The starting design was a nanobody (VHH) modelled against a DUF7673 domain-containing protein from Pseudomonadales, with all three CDR loops resting on a patch of helices and loops. Every structure here was computed, and every change in binding reflects how a prediction rated the interface, so nothing was measured.

Target: MKTQTLTREEFIAQFIAKQEQERANCADMRKDPQACATVLWKLACGDTSGGRAASALLLSLWNNHFAANMRDVMGNLDIKHTEAVLGLLEHMGGGCWLERYLTQDQIVRVIDQWGEFHEVRRVRA

Starting binder: DVQLVESGGGSVQAGGSLRLSCAASGYYFKYLPIAWFRQAPGKEREFVVAISGMDGSTSYADSVKGRFTISVDNAKDTVYLQMNSLKPEDTAVYYCAASFWYNTPPEDFHYWGLGTQVTVSS

Modelled complex:
């Protein structure tokens, strides 16, 4: 009992179990694209690496003048917010876009803070 | 908010040319789809041309295709409509319109200017 160091296998198992619990805690949000959009928008209003990641995703869904690097997005979000990304993306495309879930004022708020960071720039070949 | 102001209207003989301008006062105007509409007296407002997206995709009404050209100057937040080979049928008030949402049909655009008169004489 004095030595409570996890084996490598025990550590991996604990890590996986924690991730599965966190995903389970997101189940109601994950199937609600409005809740997913709201969660991501609130994060995007913050001045953090998660805010930068969430804003890239939201602006790229709003307008093709913006781009998101998905490795950077998913790498800077915790499980709650990566689940929100997946839940929102299930409802994007095919004539269904961000206007179903966010207002113009909400998007403008994100443009004000992050727009210059994510604007696509033409790069000569 | 985006405010749109049209200019460049006037009177011209048939076969002549005019260049309309649509100036915008919103810092995010350069991201928005832009369209021109026109309305002749006693008629319904009709679509003329739209431009949208990073690639500048355009869509022209058949009645103006090959005669009218839309272009954008993002440095001045201004959209232009070059109208060549004008006909009396082109006589109308011309309106600039914009939408905040990328996939909005042009007839449902949110922002509209007050219009500029174009008159084409025989």
């Amino acid at each position: 009992m004095k030595t409570q160091t996890l084996t490598r296998e025990e550590f991996i198992a604990q890590f996986i179990a924690k991730q599965e619990q966190e995903r389970a805690n997101c189940a109601d949000m994950r199937k609600d694209p409005q809740a997913c959009a709201t969660v991501l928008w609130k994060l995007a209003c913050g001045d953090t690496s998660g805010g930068r990641a969430a804003s890239a995703l939201l602006l790229s869904l709003w307008n093709n003048h913006f781009a998101a690097n998905m490795r950077d997005v998913m790498g800077n979000l915790d499980i709650k917010h990566t689940e929100a990304v997946l839940g929102l993306l299930e409802h994007m495309g095919g004539g269904c876009w961000l206007e179903r879930y966010l207002t113009q004022d909400q998007i403008v708020r994100v443009i004000d803070q992050w727009g210059e960071f994510h604007e696509v720039r033409r790069v000569r070949a | 908010d985006v405010q749109l102001v049209e200019s460049g209207g006037g009177s011209v003989q048939a076969g002549g040319s005019l260049r309309l301008s649509c100036a915008a006062s919103g810092y995010y105007f350069k991201y928005l789809p832009i369209a021109w509409f026109r309305q002749a007296p006693g008629k319904e407002r009709e679509f003329v041309v739209a431009i949208s997206g990073m690639d500048g995709s355009t869509s022209y009404a058949d009645s103006v295709k090959g005669r009218f050209t839309i272009s954008v100057d993002n440095a001045k937040d201004t959209v232009y409509l070059q109208m060549n080979s004008l006909k009396p049928e082109d006589t109308a008030v011309y309106y600039c319109a914009a939408s905040f949402w990328y996939n909005t049909p042009p007839e449902d655009f949110h922002y509209w200017g007050l219009g500029t008169q174009v008159t084409v004489s025989s």

Numbering runs sequentially along each chain and follows no antibody scheme. In CDR1, the binder's Y27 and Y28 lay along the target helix running from Q104 to D112, while its K30, Y31 and L32 faced the region around target W62 and E119. In CDR2, M54 sat among target N64, H65, V120 and R122. In CDR3, F100 and W101 lay between target W62 and that same helix, and the binder's Y102, N103 and Y111 reached target N64, W97 and Q104 respectively. Each trial was made on the best design so far, which I call the template.

Trial 1 was D55E, and my guess from the prediction is that it strengthened binding. The binder's aspartate in CDR2 had only grazed target R122, whereas glutamate formed a hydrogen bond to target N64. The charge stayed the same, so the extra methylene probably helped by bringing the carboxylate within reach of a partner. Binder M54 lost its backbone hydrogen bond to target R122, apparently an affordable cost. D55E went into the template.

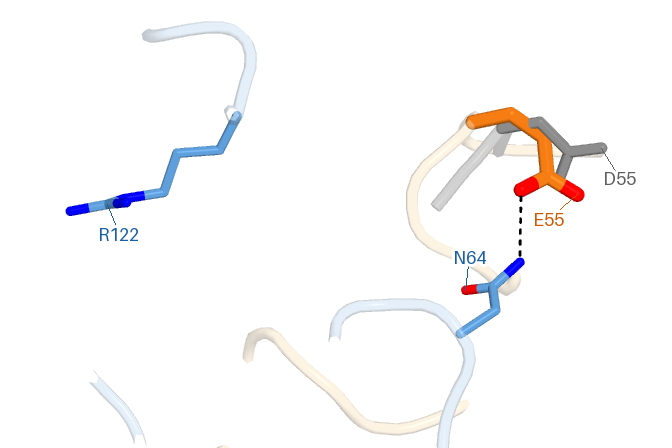
D55E is shown with the old side chain in gray, the new one in orange, and target N64 and R122 in blue. Dashes in these pictures mark polar contacts in a single prediction; some don't hold up in repeat predictions, and the text doesn't count them.

Trial 2 compared F100L with the template, and the computed outcome was strongly negative for binding. In CDR3, the phenylalanine had nestled against target W62, Q104, I107 and V108. Leucine kept the backbone hydrogen bond to W62, but its packing was limited to Q104, and neighbouring binder W101 lost touch with target T103 and Q104. New contacts from binder Y27 to target E116 and binder H110 to target Q104 did not compensate. Leucine seems too small to span this largely nonpolar surface.

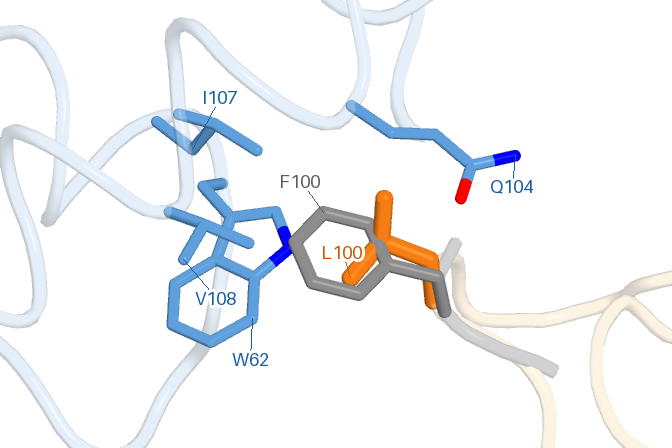
F100L is shown with target W62, Q104, I107 and V108.

In trial 3, the F100H variant was predicted to lose a great deal of affinity. It could not be placed reliably on the target, so there were no new contacts to interpret. Histidine keeps a flat ring but is smaller and much more polar than phenylalanine, which plausibly made it a poor partner for target W62, I107 and V108.

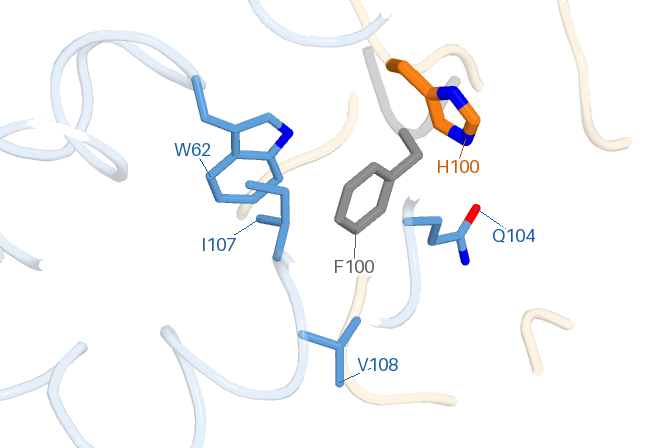
F100H is laid onto the template's pose beside target W62, Q104, I107 and V108.

Trial 4 was Y27Q, which I would expect to leave binding about unchanged. In the template's model, this CDR1 tyrosine only brushed target V108, although it had contacted I111 and D112 in the starting model. Glutamine made a hydrogen bond to target D112. Such a bond may earn little if it merely replaces bonds to water. The template kept Y27.

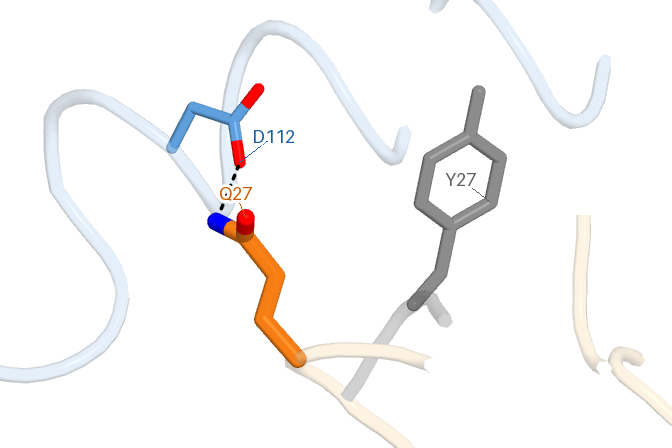
Y27Q is shown near target D112, with the old binder laid onto the new pose.

Trial 5 set N103I against the template, and the computed result was negative for binding. Both side chains leaned on target W97 from CDR3, so the contacts did not explain the drop. Isoleucine's branching close to the backbone may have suited the loop less well, but that is speculation.

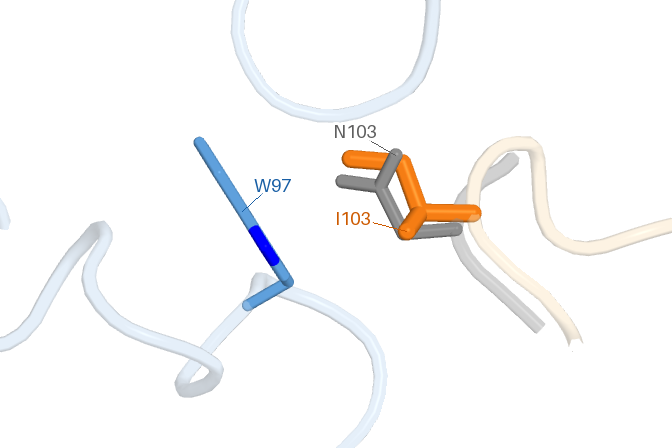
N103I is shown beside target W97.

In trial 6, the Y28L/G53M/W101F variant was predicted to bind far more weakly. Binder L28 held on to target I111 but gave up V108. M53 only skimmed target H65 and R122, much as glycine had skimmed N64 and H65, and adjacent binder M54 lost its backbone hydrogen bond to target N64. F101 retained target W62, E99 and I107 but no longer covered L98, T103 or Q104. Both the reduced coverage and the disturbance in CDR2 could have mattered, and the trial could not separate them.

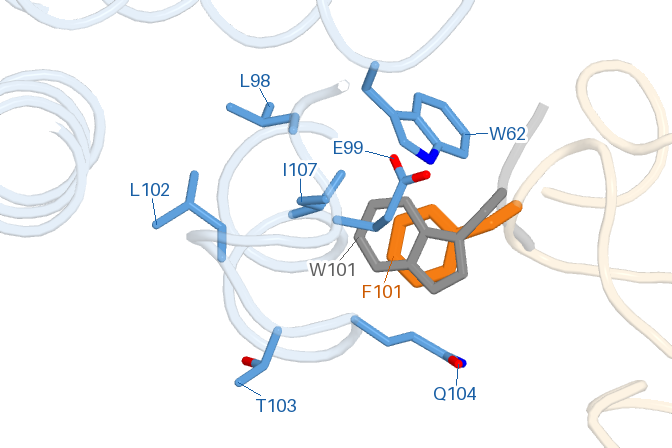
W101F is shown with target W62, L98, E99, L102, T103, Q104 and I107.

Trial 7 was E55V, and my reading of the prediction is that it weakened binding. Valine's side chain cannot form a hydrogen bond, so the link to target N64 disappeared, leaving a faint contact with R122. This agreed with trial 1 in suggesting that binder position 55 benefits from a polar group with enough reach. E55 stayed.

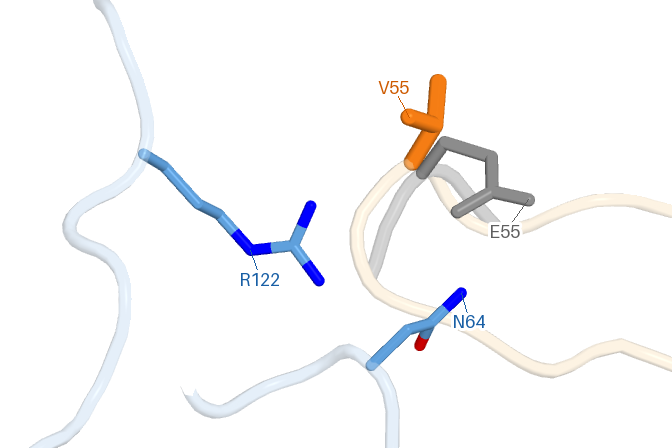
E55V is shown with target N64 and R122.

Trial 8 compared K30F/L32Y/E55K with the template, with a strongly negative computed outcome for binding. No dependable bound arrangement emerged. In the template, binder K30 formed a salt bridge with target E119, binder L32 rested on target W62, and binder E55 bonded to target N64. The edits removed a positive charge, added bulk beside W62 and reversed a negative charge, and any of these might have been responsible.

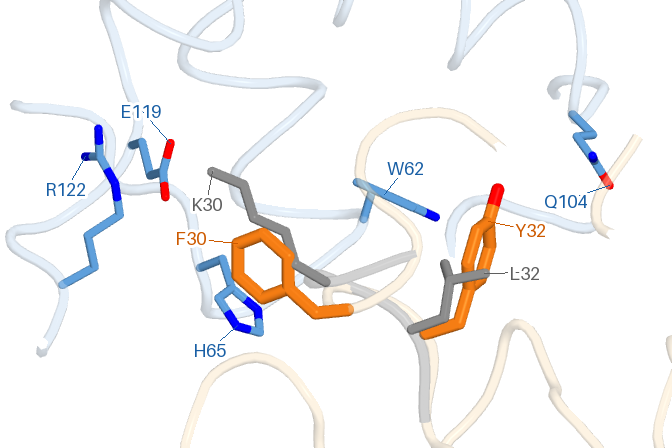
K30F and L32Y are laid onto the template's pose with target W62, H65, Q104, E119 and R122.

In trial 9, the Y28S/K30N/Y31W variant was expected to lose much of the template's affinity. The shorter S28 and N30 made no lasting contact, giving up the packing against target V108 and I111 and the salt bridge to E119. Binder W31 still lay against target W62, H65 and F66 and added I111, but it lacked the tyrosine's hydrogen bond to E119 and the backbone hydrogen bond to N63. Elsewhere, binder Y102 gained contact with target N63, and binder M54 lost its backbone bond to target N64. I suspect CDR1 shed too much of its grip at once, though no single edit can be blamed.

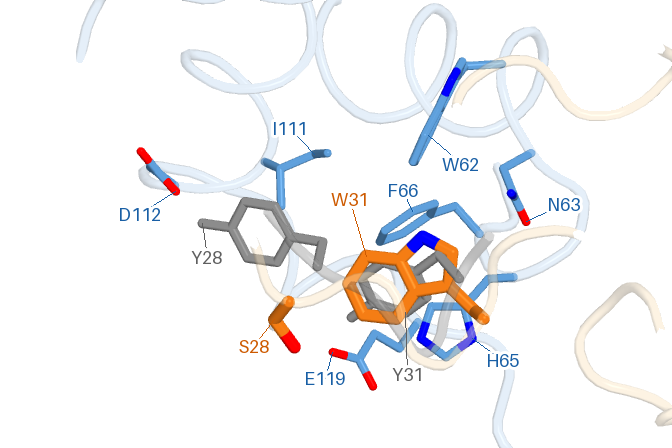
Y31W and Y28S are shown with target W62, N63, H65, F66, I111, D112 and E119.

Trial 10 was S52N/E55D/W101F, which, going by the prediction, weakened binding sharply. The variant's position on the target was too uncertain to read. Binder S52 had made no consistent contact, E55D undid the edit from trial 1, and W101F shrank a broadly engaged ring. W101F had now appeared in two large losses, which made it a suspect, but both times it came with other edits.

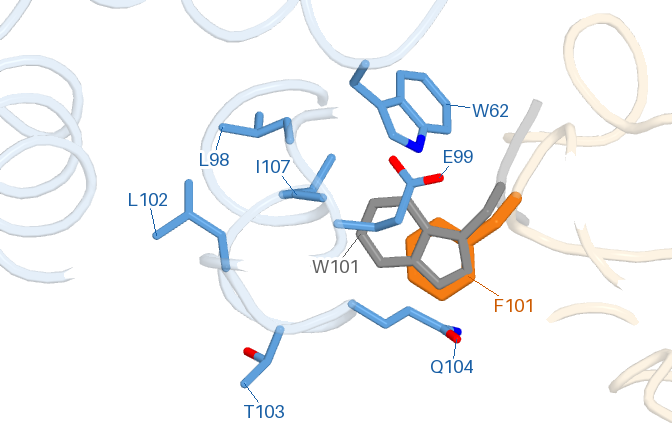
W101F is shown among target W62, L98, E99, L102, T103, Q104 and I107.

Trial 11 set F100M against the template, and the computed effect on binding was negative, though milder than with leucine or histidine. Methionine kept the backbone hydrogen bond to target W62 and the packing against W62, Q104 and I107, but missed V108. Binder W101 again lost target T103 and Q104, while binder Y102 gained hydrogen bonds to target N63 and the backbone of N64. A long, flexible, nonpolar side chain apparently replaced part of what the phenyl ring supplied. F100 remained in the template.

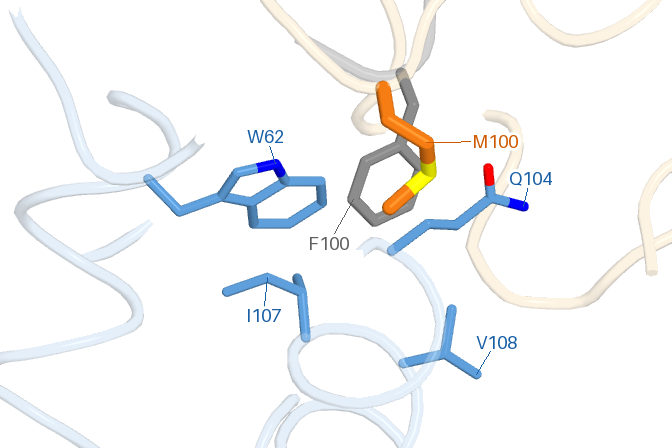
F100M is shown with target W62, Q104, I107 and V108.

In trial 12, the Y28W variant was predicted to keep roughly the template's affinity. Tryptophan covered target V108 and I111 just as tyrosine had, so this face of the helix seemed to accept either large aromatic. The salt bridge between binder K30 and target E119 vanished without an evident net cost, hinting that it was not essential. The edit was not carried forward.

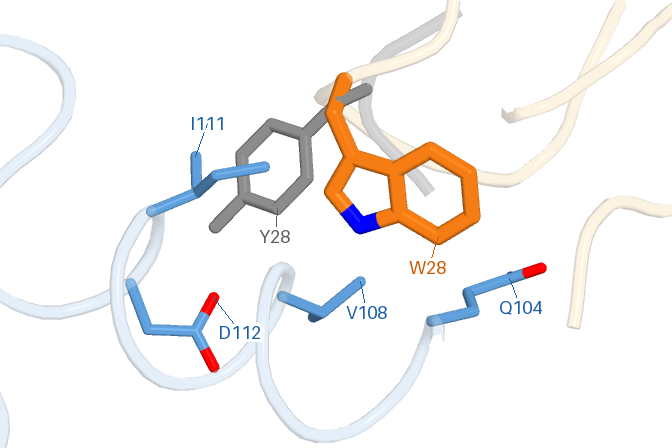
Y28W is shown with target Q104, V108, I111 and D112.

Trial 13 was G53E, and my guess from the modelling is that it weakened binding severely. The CDR2 glycine had been in only light contact with target N64 and H65. E53 made a backbone hydrogen bond to N64, but binder M54 and E55 both lost their own bonds to that residue, and M54 also came away from target V120. Glycine's tiny size or backbone freedom probably let its neighbours settle into place, so a residue can matter while making little contact itself.

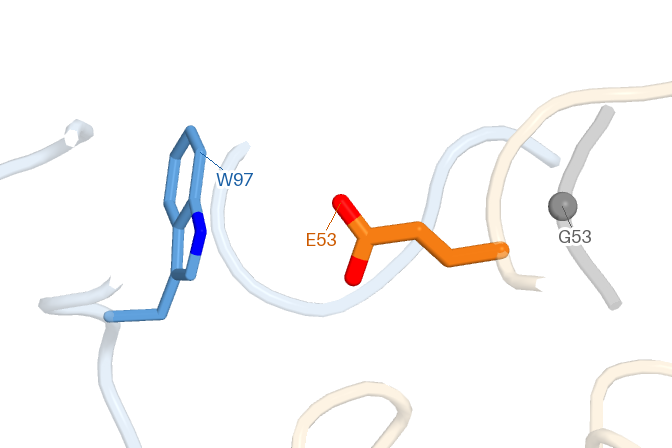
G53E is shown with target W97, with the old binder laid onto the new pose.

Trial 14 compared Y31R/F100Q/Y111F with the template, and the computed outcome was strongly negative for binding. The modelled complex was too uncertain to show what the new residues touched. In the template, binder Y31 lay against target W62, H65, F66 and E119, binder F100 spanned target W62 and the nearby helix, and binder Y111 made a hydrogen bond to target Q104. The edits swapped two aromatic rings for charged or polar side chains and removed the hydroxyl from a third. The earlier losses at binder position 100 made F100Q a likely contributor, but its share could not be separated from the others.

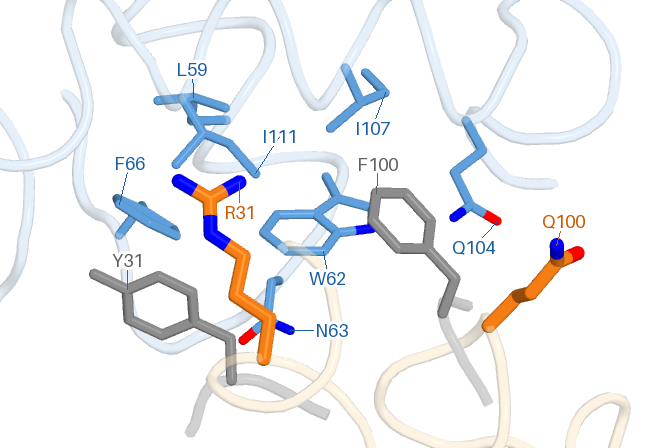
Y31R and F100Q are laid onto the template's pose with target L59, W62, N63, F66, Q104, I107 and I111.

In trial 15, the M54I/G56N/Y102S variant was predicted to gain affinity over the template. Binder I54 preserved the backbone hydrogen bond to target N64 and the packing against N64, H65 and V120, and it added R122. Binder position 56 made no persistent contact before or after. S102 gave up the tyrosine's hydrogen bond and packing with target N64 and merely grazed W62, while binder Y28 lost target I111. A snugger fit of isoleucine is one possible explanation, but the contacts did not clearly account for the gain, and no edit was tested alone. All three were kept.

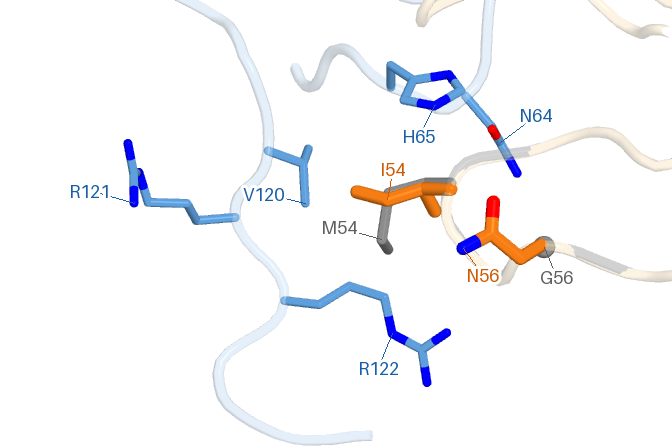
M54I and G56N are shown with target N64, H65, V120, R121 and R122.

The best design overall was therefore M54I/D55E/G56N/Y102S, which had a confidently modelled interface and was predicted to bind better than the start.

Final binder: DVQLVESGGGSVQAGGSLRLSCAASGYYFKYLPIAWFRQAPGKEREFVVAISGIENSTSYADSVKGRFTISVDNAKDTVYLQMNSLKPEDTAVYYCAASFWSNTPPEDFHYWGLGTQVTVSS

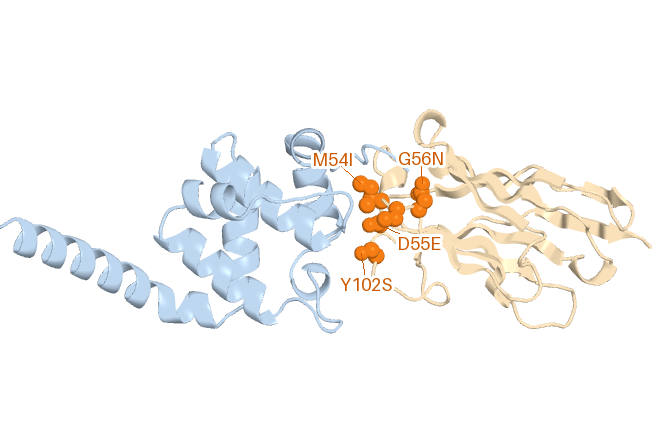
The whole final complex is shown with the target in pale blue, the binder in pale orange, and the side chains that differ from the start as orange spheres.

For this target, the predictions favored large aromatics around W62 and the neighbouring helix. The clearest case was binder F100, which outperformed methionine and, by a wide margin, leucine and histidine. Binder Y31 and W101 also made broad contacts and look worth keeping, although they were only changed alongside other residues. Around target N64, the favored CDR2 had glycine at 53, a nonpolar side chain at 54 with its backbone hydrogen bond intact, and glutamate at 55.

The binder had some freedom at 27, where glutamine was tolerated, and at 28, where tryptophan was, and the best design did without tyrosine at 102. The predictions argued against a smaller or more polar residue at 100, glutamate at 53, a shorter side chain at 55, isoleucine at 103, and replacing several of the CDR1 contact residues at once.